At the heart of this site on SecB, the preprotein translocase subunit from Eubacteriales, lies a phenylalanine. It sits in a β-strand and meets the starting nanobody twice over, with its backbone and with its ring.

The target sequence is MEQDKELYNEFIKTVELQDIVLGELEIRRAKAPLSGTLSFDLSPNFTLTERTEDRLTATAEFDLKVHEGNNEEVFTINAKFIIKYTFSKDVKVTEEIEERFLKTNVPVNSWPYGRELISSLTTRMGYPSLVIGTFKVF

The starting nanobody is QVQLQESGGGLVQPGGSLRLSCAASGSITNSNIVGWYRQVPGKERELVATITNDIWVKFADSARGRFTISRGNAKNTVYLQMNNLKPEDTAVYYCWSEVYLDGFTETWGQGTQVTVSS

Residues are numbered consecutively along each chain, without an antibody numbering scheme. All structures and changes in binding described here come from computer prediction, and none has been measured at the bench.

The phenylalanine is the target's F40. The nanobody's CDR2 pairs with its strand and reaches a neighbouring loop around P128, while CDR1 and CDR3 meet that loop farther along. Each candidate is made from, and compared with, the baseline: the best design so far, initially the starting nanobody.

The first candidate changes I to N at position 33 in CDR1, where the isoleucine rests against the target's I132. The replacement is predicted to be harmful. No reliable pose emerges, so its contacts are unknown, but a polar amide is probably a poor partner for a hydrocarbon side chain.

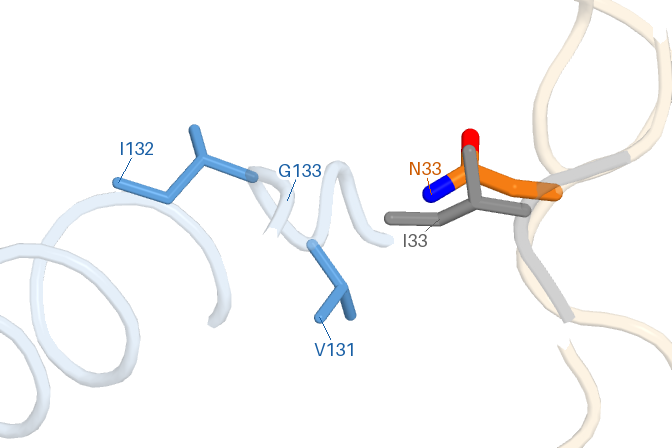
I to N at position 33 beside the target's V131, I132 and G133, with the old side chain gray, the new one orange and target residues blue. The close-ups each come from a single predicted structure, whose polar contacts are dashed; only those that persist from model to model count as bonds in the text.

Next come S to G at position 31, W to L at position 56 and E to S at position 98. S31 has no consistent partner. W56, in CDR2, lies among the target's L38, F40, V66, F75, T122, Y127 and L130 and hydrogen-bonds to the backbone of P128. E98, in CDR3, hydrogen-bonds to the side chain and backbone of the target's T134. The candidate scores below the baseline and has no dependable pose. Leucine may fill the tryptophan's pocket poorly, though the replacements cannot be judged separately.

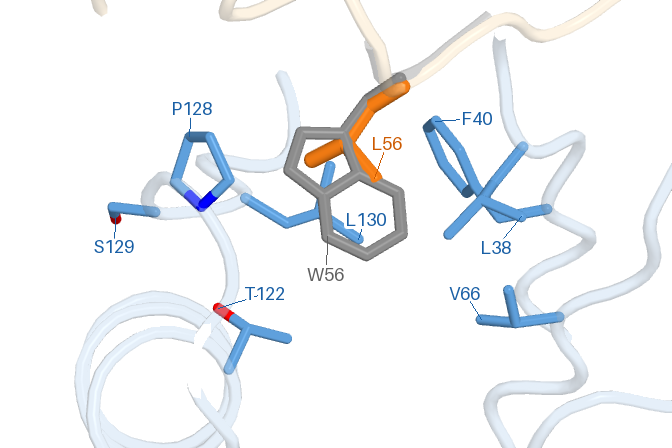
W to L at position 56, laid onto the earlier pose near the target's L38, F40, V66 and L130.

Another candidate pairs N to F at position 53 with E to T at position 98. N53 touches the target's P128 and hydrogen-bonds to the backbone of S129, while E98 holds T134. The result is a predicted loss, with the placement uncertain. Phenylalanine has no side-chain hydrogen bond to offer and threonine is shorter than glutamate, so either could be responsible.

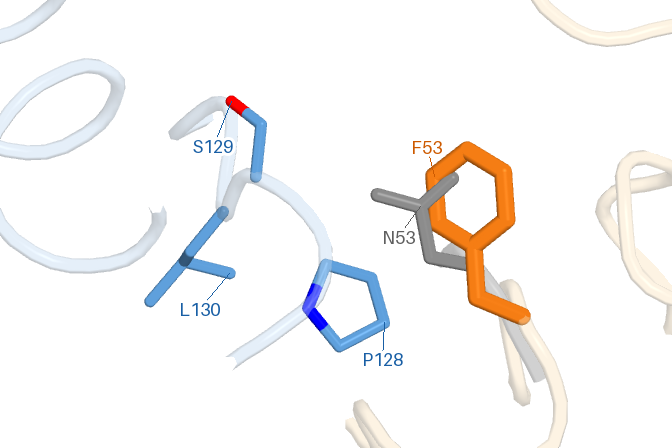
N to F at position 53 near the target's P128, S129 and L130.

V to T at position 57 is tried with E to Y at position 98 and Y to W at position 100. V57 lies against the target's T37 and S39 and forms backbone hydrogen bonds with L38 and F40. E98 bonds to T134, and Y100 leans on the target's R115 and V131. This combination scores below the baseline, without a trustworthy pose. Added polarity beside the strand or added bulk in CDR3 might account for it.

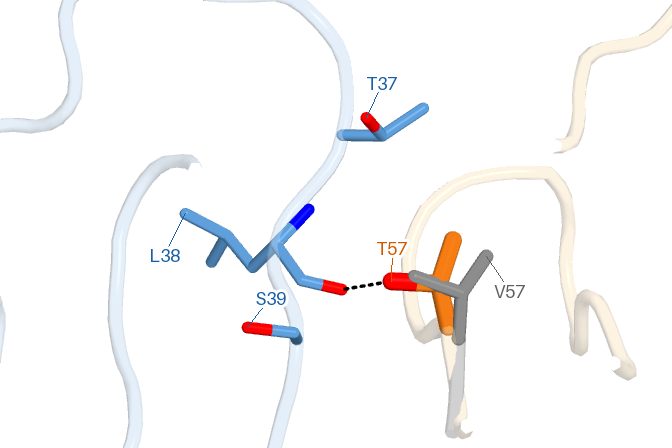
V to T at position 57 alongside the target's T37, L38 and S39.

The following candidate changes E to D at position 98, the partner of the target's T134, and E to Q at position 106, which forms a salt bridge with the target's K136. The pair is predicted to be harmful, and the complex is left ill defined. One replacement shortens an acid and the other neutralizes one, suggesting that reach, charge or both matter here.

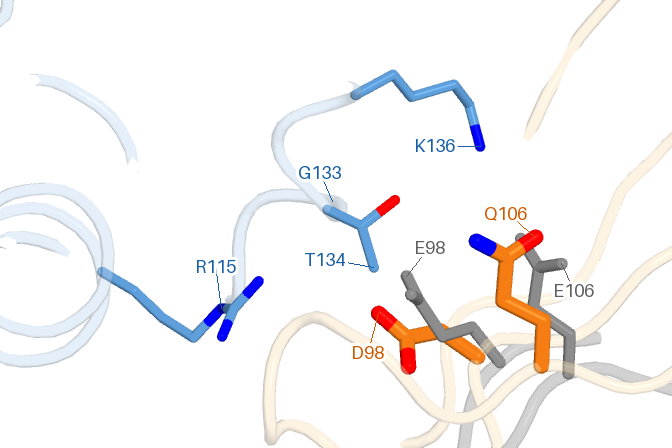
E to D at position 98 and E to Q at position 106 near the target's R115, T134 and K136.

I to T at position 55 comes with E to R at position 106. I55 touches the target's L38 and P128 and shares a backbone hydrogen bond with L38; E106 pairs with K136. A predicted loss follows, again with no credible pose. Arginine would put a positive charge beside the target's lysine, a plausible cause that this pairing does not isolate.

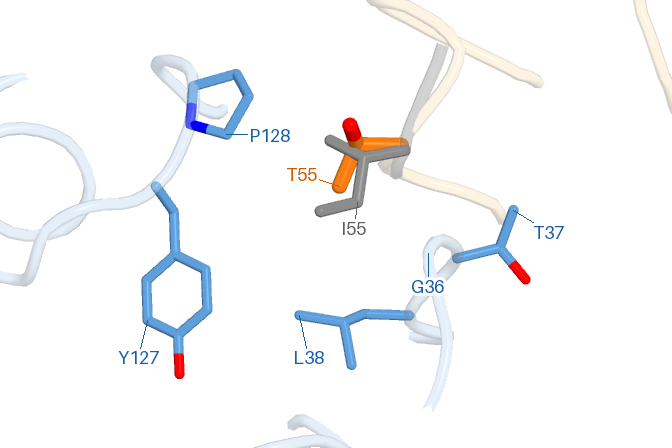
I to T at position 55 near the target's T37, L38 and P128.

I to K at position 55 is then combined with Y to S at position 100, altering the residues that touch the target's L38 and P128 on one side and R115 and V131 on the other. The candidate scores below the baseline and cannot be placed with confidence. The new charge or the missing ring could be to blame.

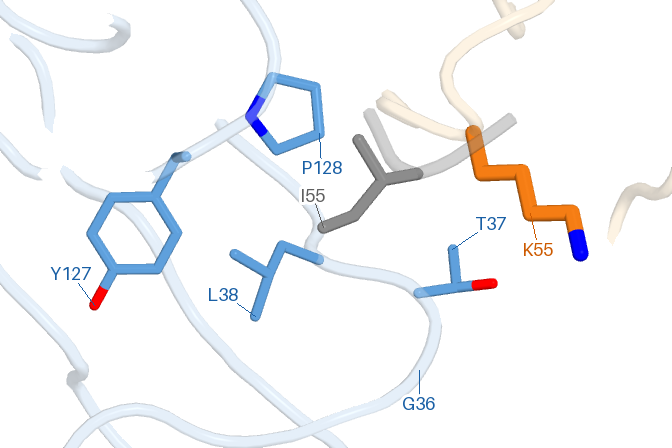
I to K at position 55 near the target's L38, Y127 and P128.

A single replacement, W to M at position 56, alters the residue nestled among the target's L38, F40, F75 and L130. It is predicted to be harmful and yields no settled pose. Methionine is hydrophobic but flexible and lacks a ring, so the pocket seems to require more than an oily side chain.

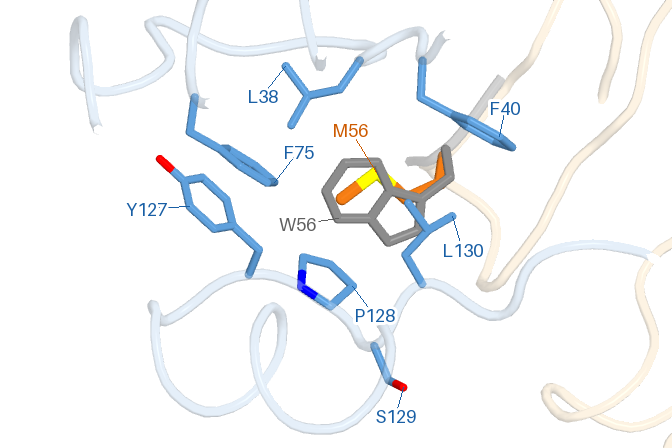
W to M at position 56 among the target's L38, F40, F75 and L130.

E to H at position 106, also made alone, changes the salt-bridge partner of the target's K136. The outcome is a predicted loss with an uncertain pose. Histidine cannot supply a negative charge, which points to that charge as useful. Both earlier replacements at this position removed it too.

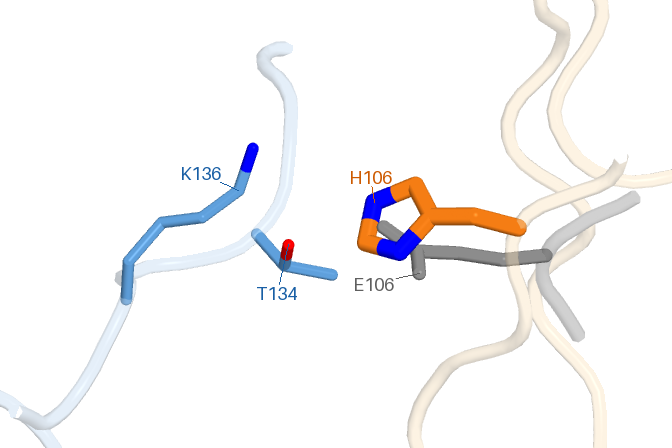
E to H at position 106 beside the target's T134 and K136.

I to T at position 33 and W to N at position 56 change the residue touching the target's I132 and the one in the pocket by F40. Together they score below the baseline, and no firm pose results. Both put smaller, polar groups against hydrophobic surfaces, the likely difficulty. The starting nanobody remains the baseline.

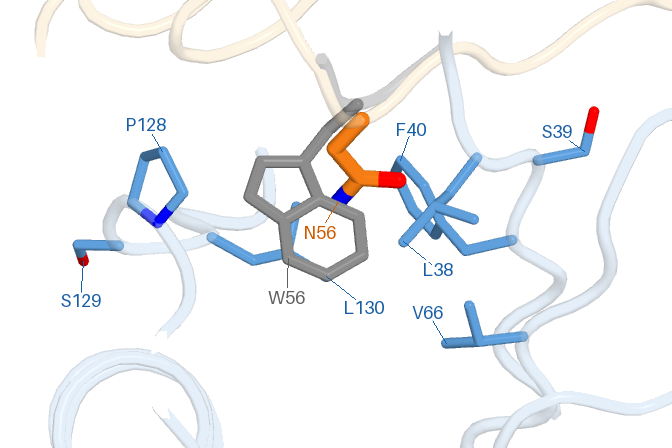
W to N at position 56, laid onto the earlier pose near the target's L38, F40, V66 and L130.

The next candidate changes V to L at position 57 and K to Q at position 58. V57 pairs with the backbone of the target's L38 and F40, and K58 lies against F40. The predicted gain is large, and this becomes the baseline. L57 keeps the backbone bonds and Q58 still touches F40. Elsewhere, the nanobody's I55 loses its packing against L38, its I33 reaches the target's V131, and its framework residues Y37 and R45 meet the target's F138. The nanobody may be seated better overall, but the local contacts do not explain the gain or show which replacement provides it.

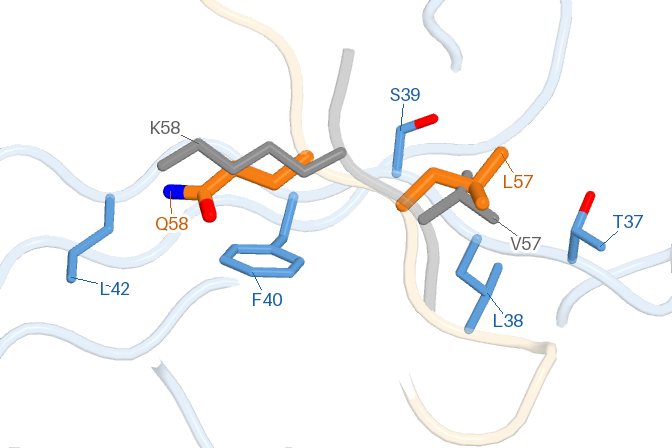
V to L at position 57 and K to Q at position 58 along the target's T37, L38, S39, F40 and L42.

On this baseline, D to E at position 54 joins W to Y at position 56 and F to I at position 104. D54 only grazes the target's T37, W56 fills the hydrophobic pocket, and F104 touches the target's R115 and T134. The candidate scores above the baseline, and all three replacements are carried forward. E54 still just brushes T37. Y56 touches L38, F40, F75, P128 and L130 and preserves the hydrogen bond to the P128 backbone. I104 retains T134, and the nanobody's W108 now meets the target's K136. A smaller aromatic ring appears sufficient for the pocket, although no single replacement can take the credit.

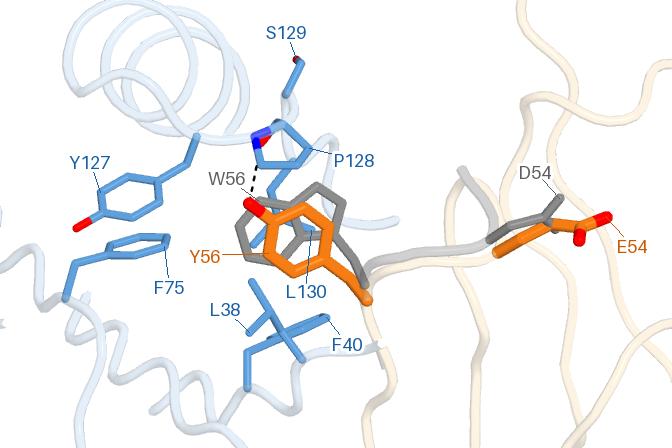
W to Y at position 56 and D to E at position 54, with the target's L38, F40, F75, P128 and L130.

E to S at position 54 changes a residue that scarcely reaches the target's T37. It is predicted to be harmful. Serine makes the same faint contact, while the nanobody's W108 loses the target's K136. Nothing nearby explains the result, so the effect may be indirect.

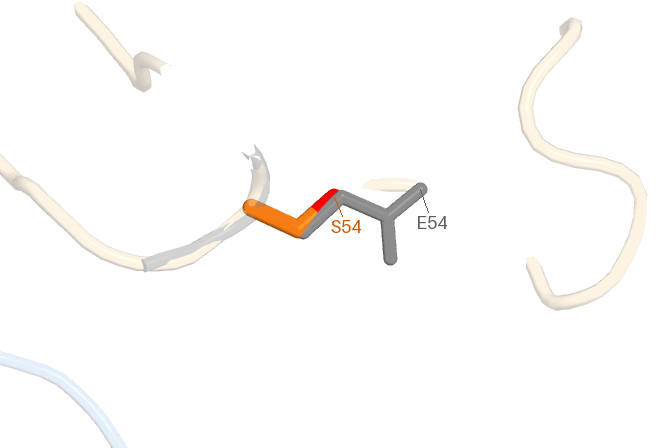
E to S at position 54, with no target residue close enough to be drawn.

Another candidate combines N to G at position 53, I to F at position 55 and Y to V at position 100. N53 bonds to the backbone of the target's S129, I55 meets L38 and P128, and Y100 hydrogen-bonds to R115 and touches R115 and V131. The set brings a predicted loss. G53 has no lasting contact, F55 keeps isoleucine's partners, and V100 touches V131 and bonds to R115 through backbone. The nanobody's I33, Y56 and I104 lose the target's I132, F75 and T134, respectively, suggesting a general loosening.

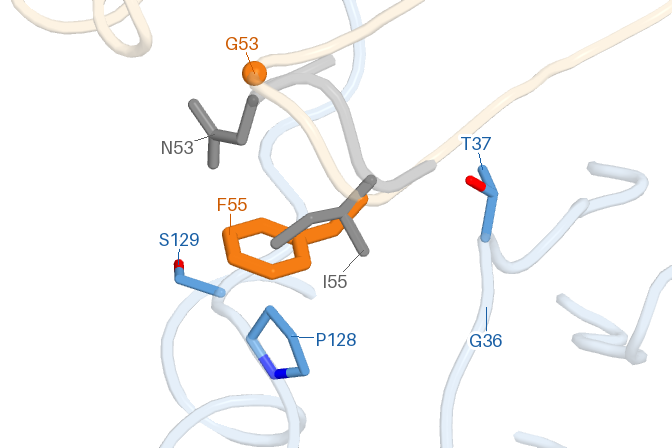
I to F at position 55 and N to G at position 53 near the target's T37, P128 and S129.

Y to E at position 56 replaces the ring surrounded by the target's L38, F40, F75, P128 and L130. The candidate scores far below the baseline and has no convincing pose. Burying a carboxylate among hydrophobic residues is costly, which, with the loss of the ring, probably explains the drop.

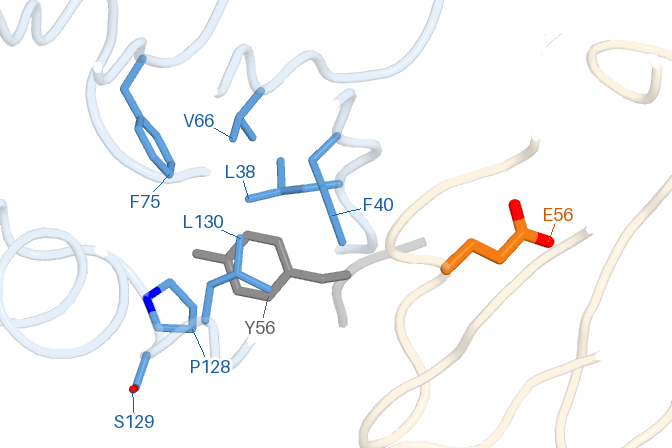
Y to E at position 56, laid onto the earlier pose among the target's L38, F40, V66, F75 and L130.

L to D at position 57 alters the residue that touches the target's T37 and pairs with the backbone of L38 and F40. A predicted loss results. D57 preserves the pairing and even adds a hydrogen bond to the target's S39, while the target's K136 trades the nanobody's W108 for its Y37. The new bond may not repay the cost of stripping water from an acid and giving up leucine's packing.

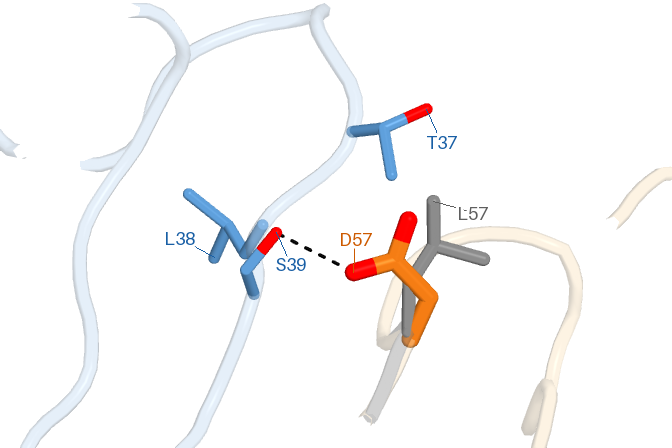
L to D at position 57 beside the target's T37, L38 and S39.

T to I at position 52 is tried with two reversions, Y to W at position 56 and L to V at position 57. T52 touches the target's L130, Y56 occupies the pocket, and L57 rests on T37. This candidate scores below the baseline. I52 shifts to F40, W56 reaches V66 and Y127, and V57 lies against S39. In the nanobody, E98 loses a salt bridge to the target's R115 and W108 loses K136. Fuller packing in the pocket may come at the expense of these distant contacts.

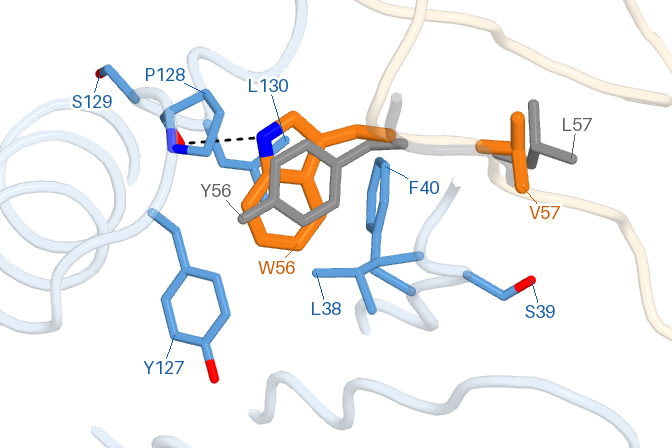
Y to W at position 56 and L to V at position 57 near the target's L38, S39, F40, Y127 and L130.

I to G at position 55 removes a side chain that touches the target's P128, at a residue whose backbone bonds to L38. The replacement is predicted to be helpful and is kept. G55 barely brushes T37 and L38, and the nanobody's Y56 loses the target's F75, so contacts do not explain the gain. Glycine may let CDR2 bend with less strain, a freedom that threonine, lysine and phenylalanine would not provide.

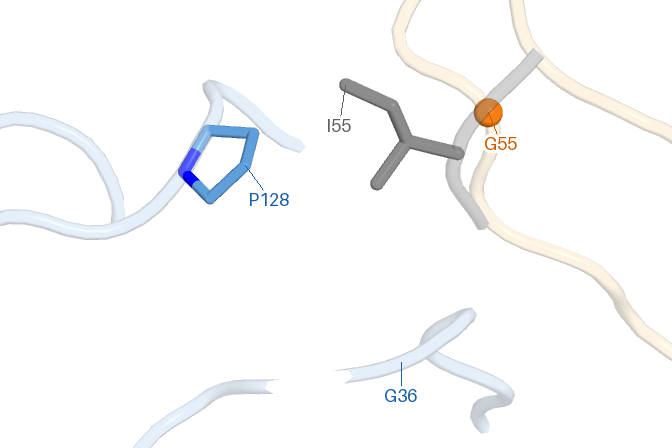
I to G at position 55 near the target's G36 and P128.

That candidate is the best overall. It scores far above the starting nanobody, has a confidently predicted interface, and carries the new residues E54, G55, Y56, L57, Q58 and I104.

Its sequence is QVQLQESGGGLVQPGGSLRLSCAASGSITNSNIVGWYRQVPGKERELVATITNEGYLQFADSARGRFTISRGNAKNTVYLQMNNLKPEDTAVYYCWSEVYLDGITETWGQGTQVTVSS

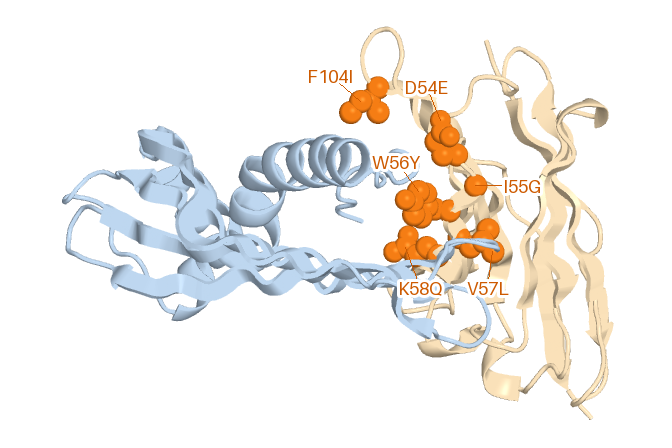
The whole final complex, with the target pale blue, the nanobody pale orange and side chains that differ from the start as orange spheres.

Against this target, the predictions favor an aromatic ring at nanobody position 56, packed among the target's L38, F40, V66, P128 and L130, with a hydrogen bond to the P128 backbone. Position 57 should pair with the target's strand, and the favored arrangement there is leucine followed by glutamine, two replacements tested only together. Glycine is preferred to isoleucine at position 55, and glutamate to serine at 54.

Beyond CDR2, the predictions favor a hydrophobic residue at position 33 against the target's I132, and acids facing its basic residues. In the final model the nanobody's E98 bridges R115 and K136 and bonds to T134, although it is never replaced alone, and its E106 pairs with K136. The framework also takes part: Y37, R45 and W108 gather around the target's F138, and R64 pairs with the target's D41.

The choices to avoid, on these predictions, are a charged or non-aromatic residue at position 56, aspartate at 57, a polar residue at 33 and loss of the negative charge at 106.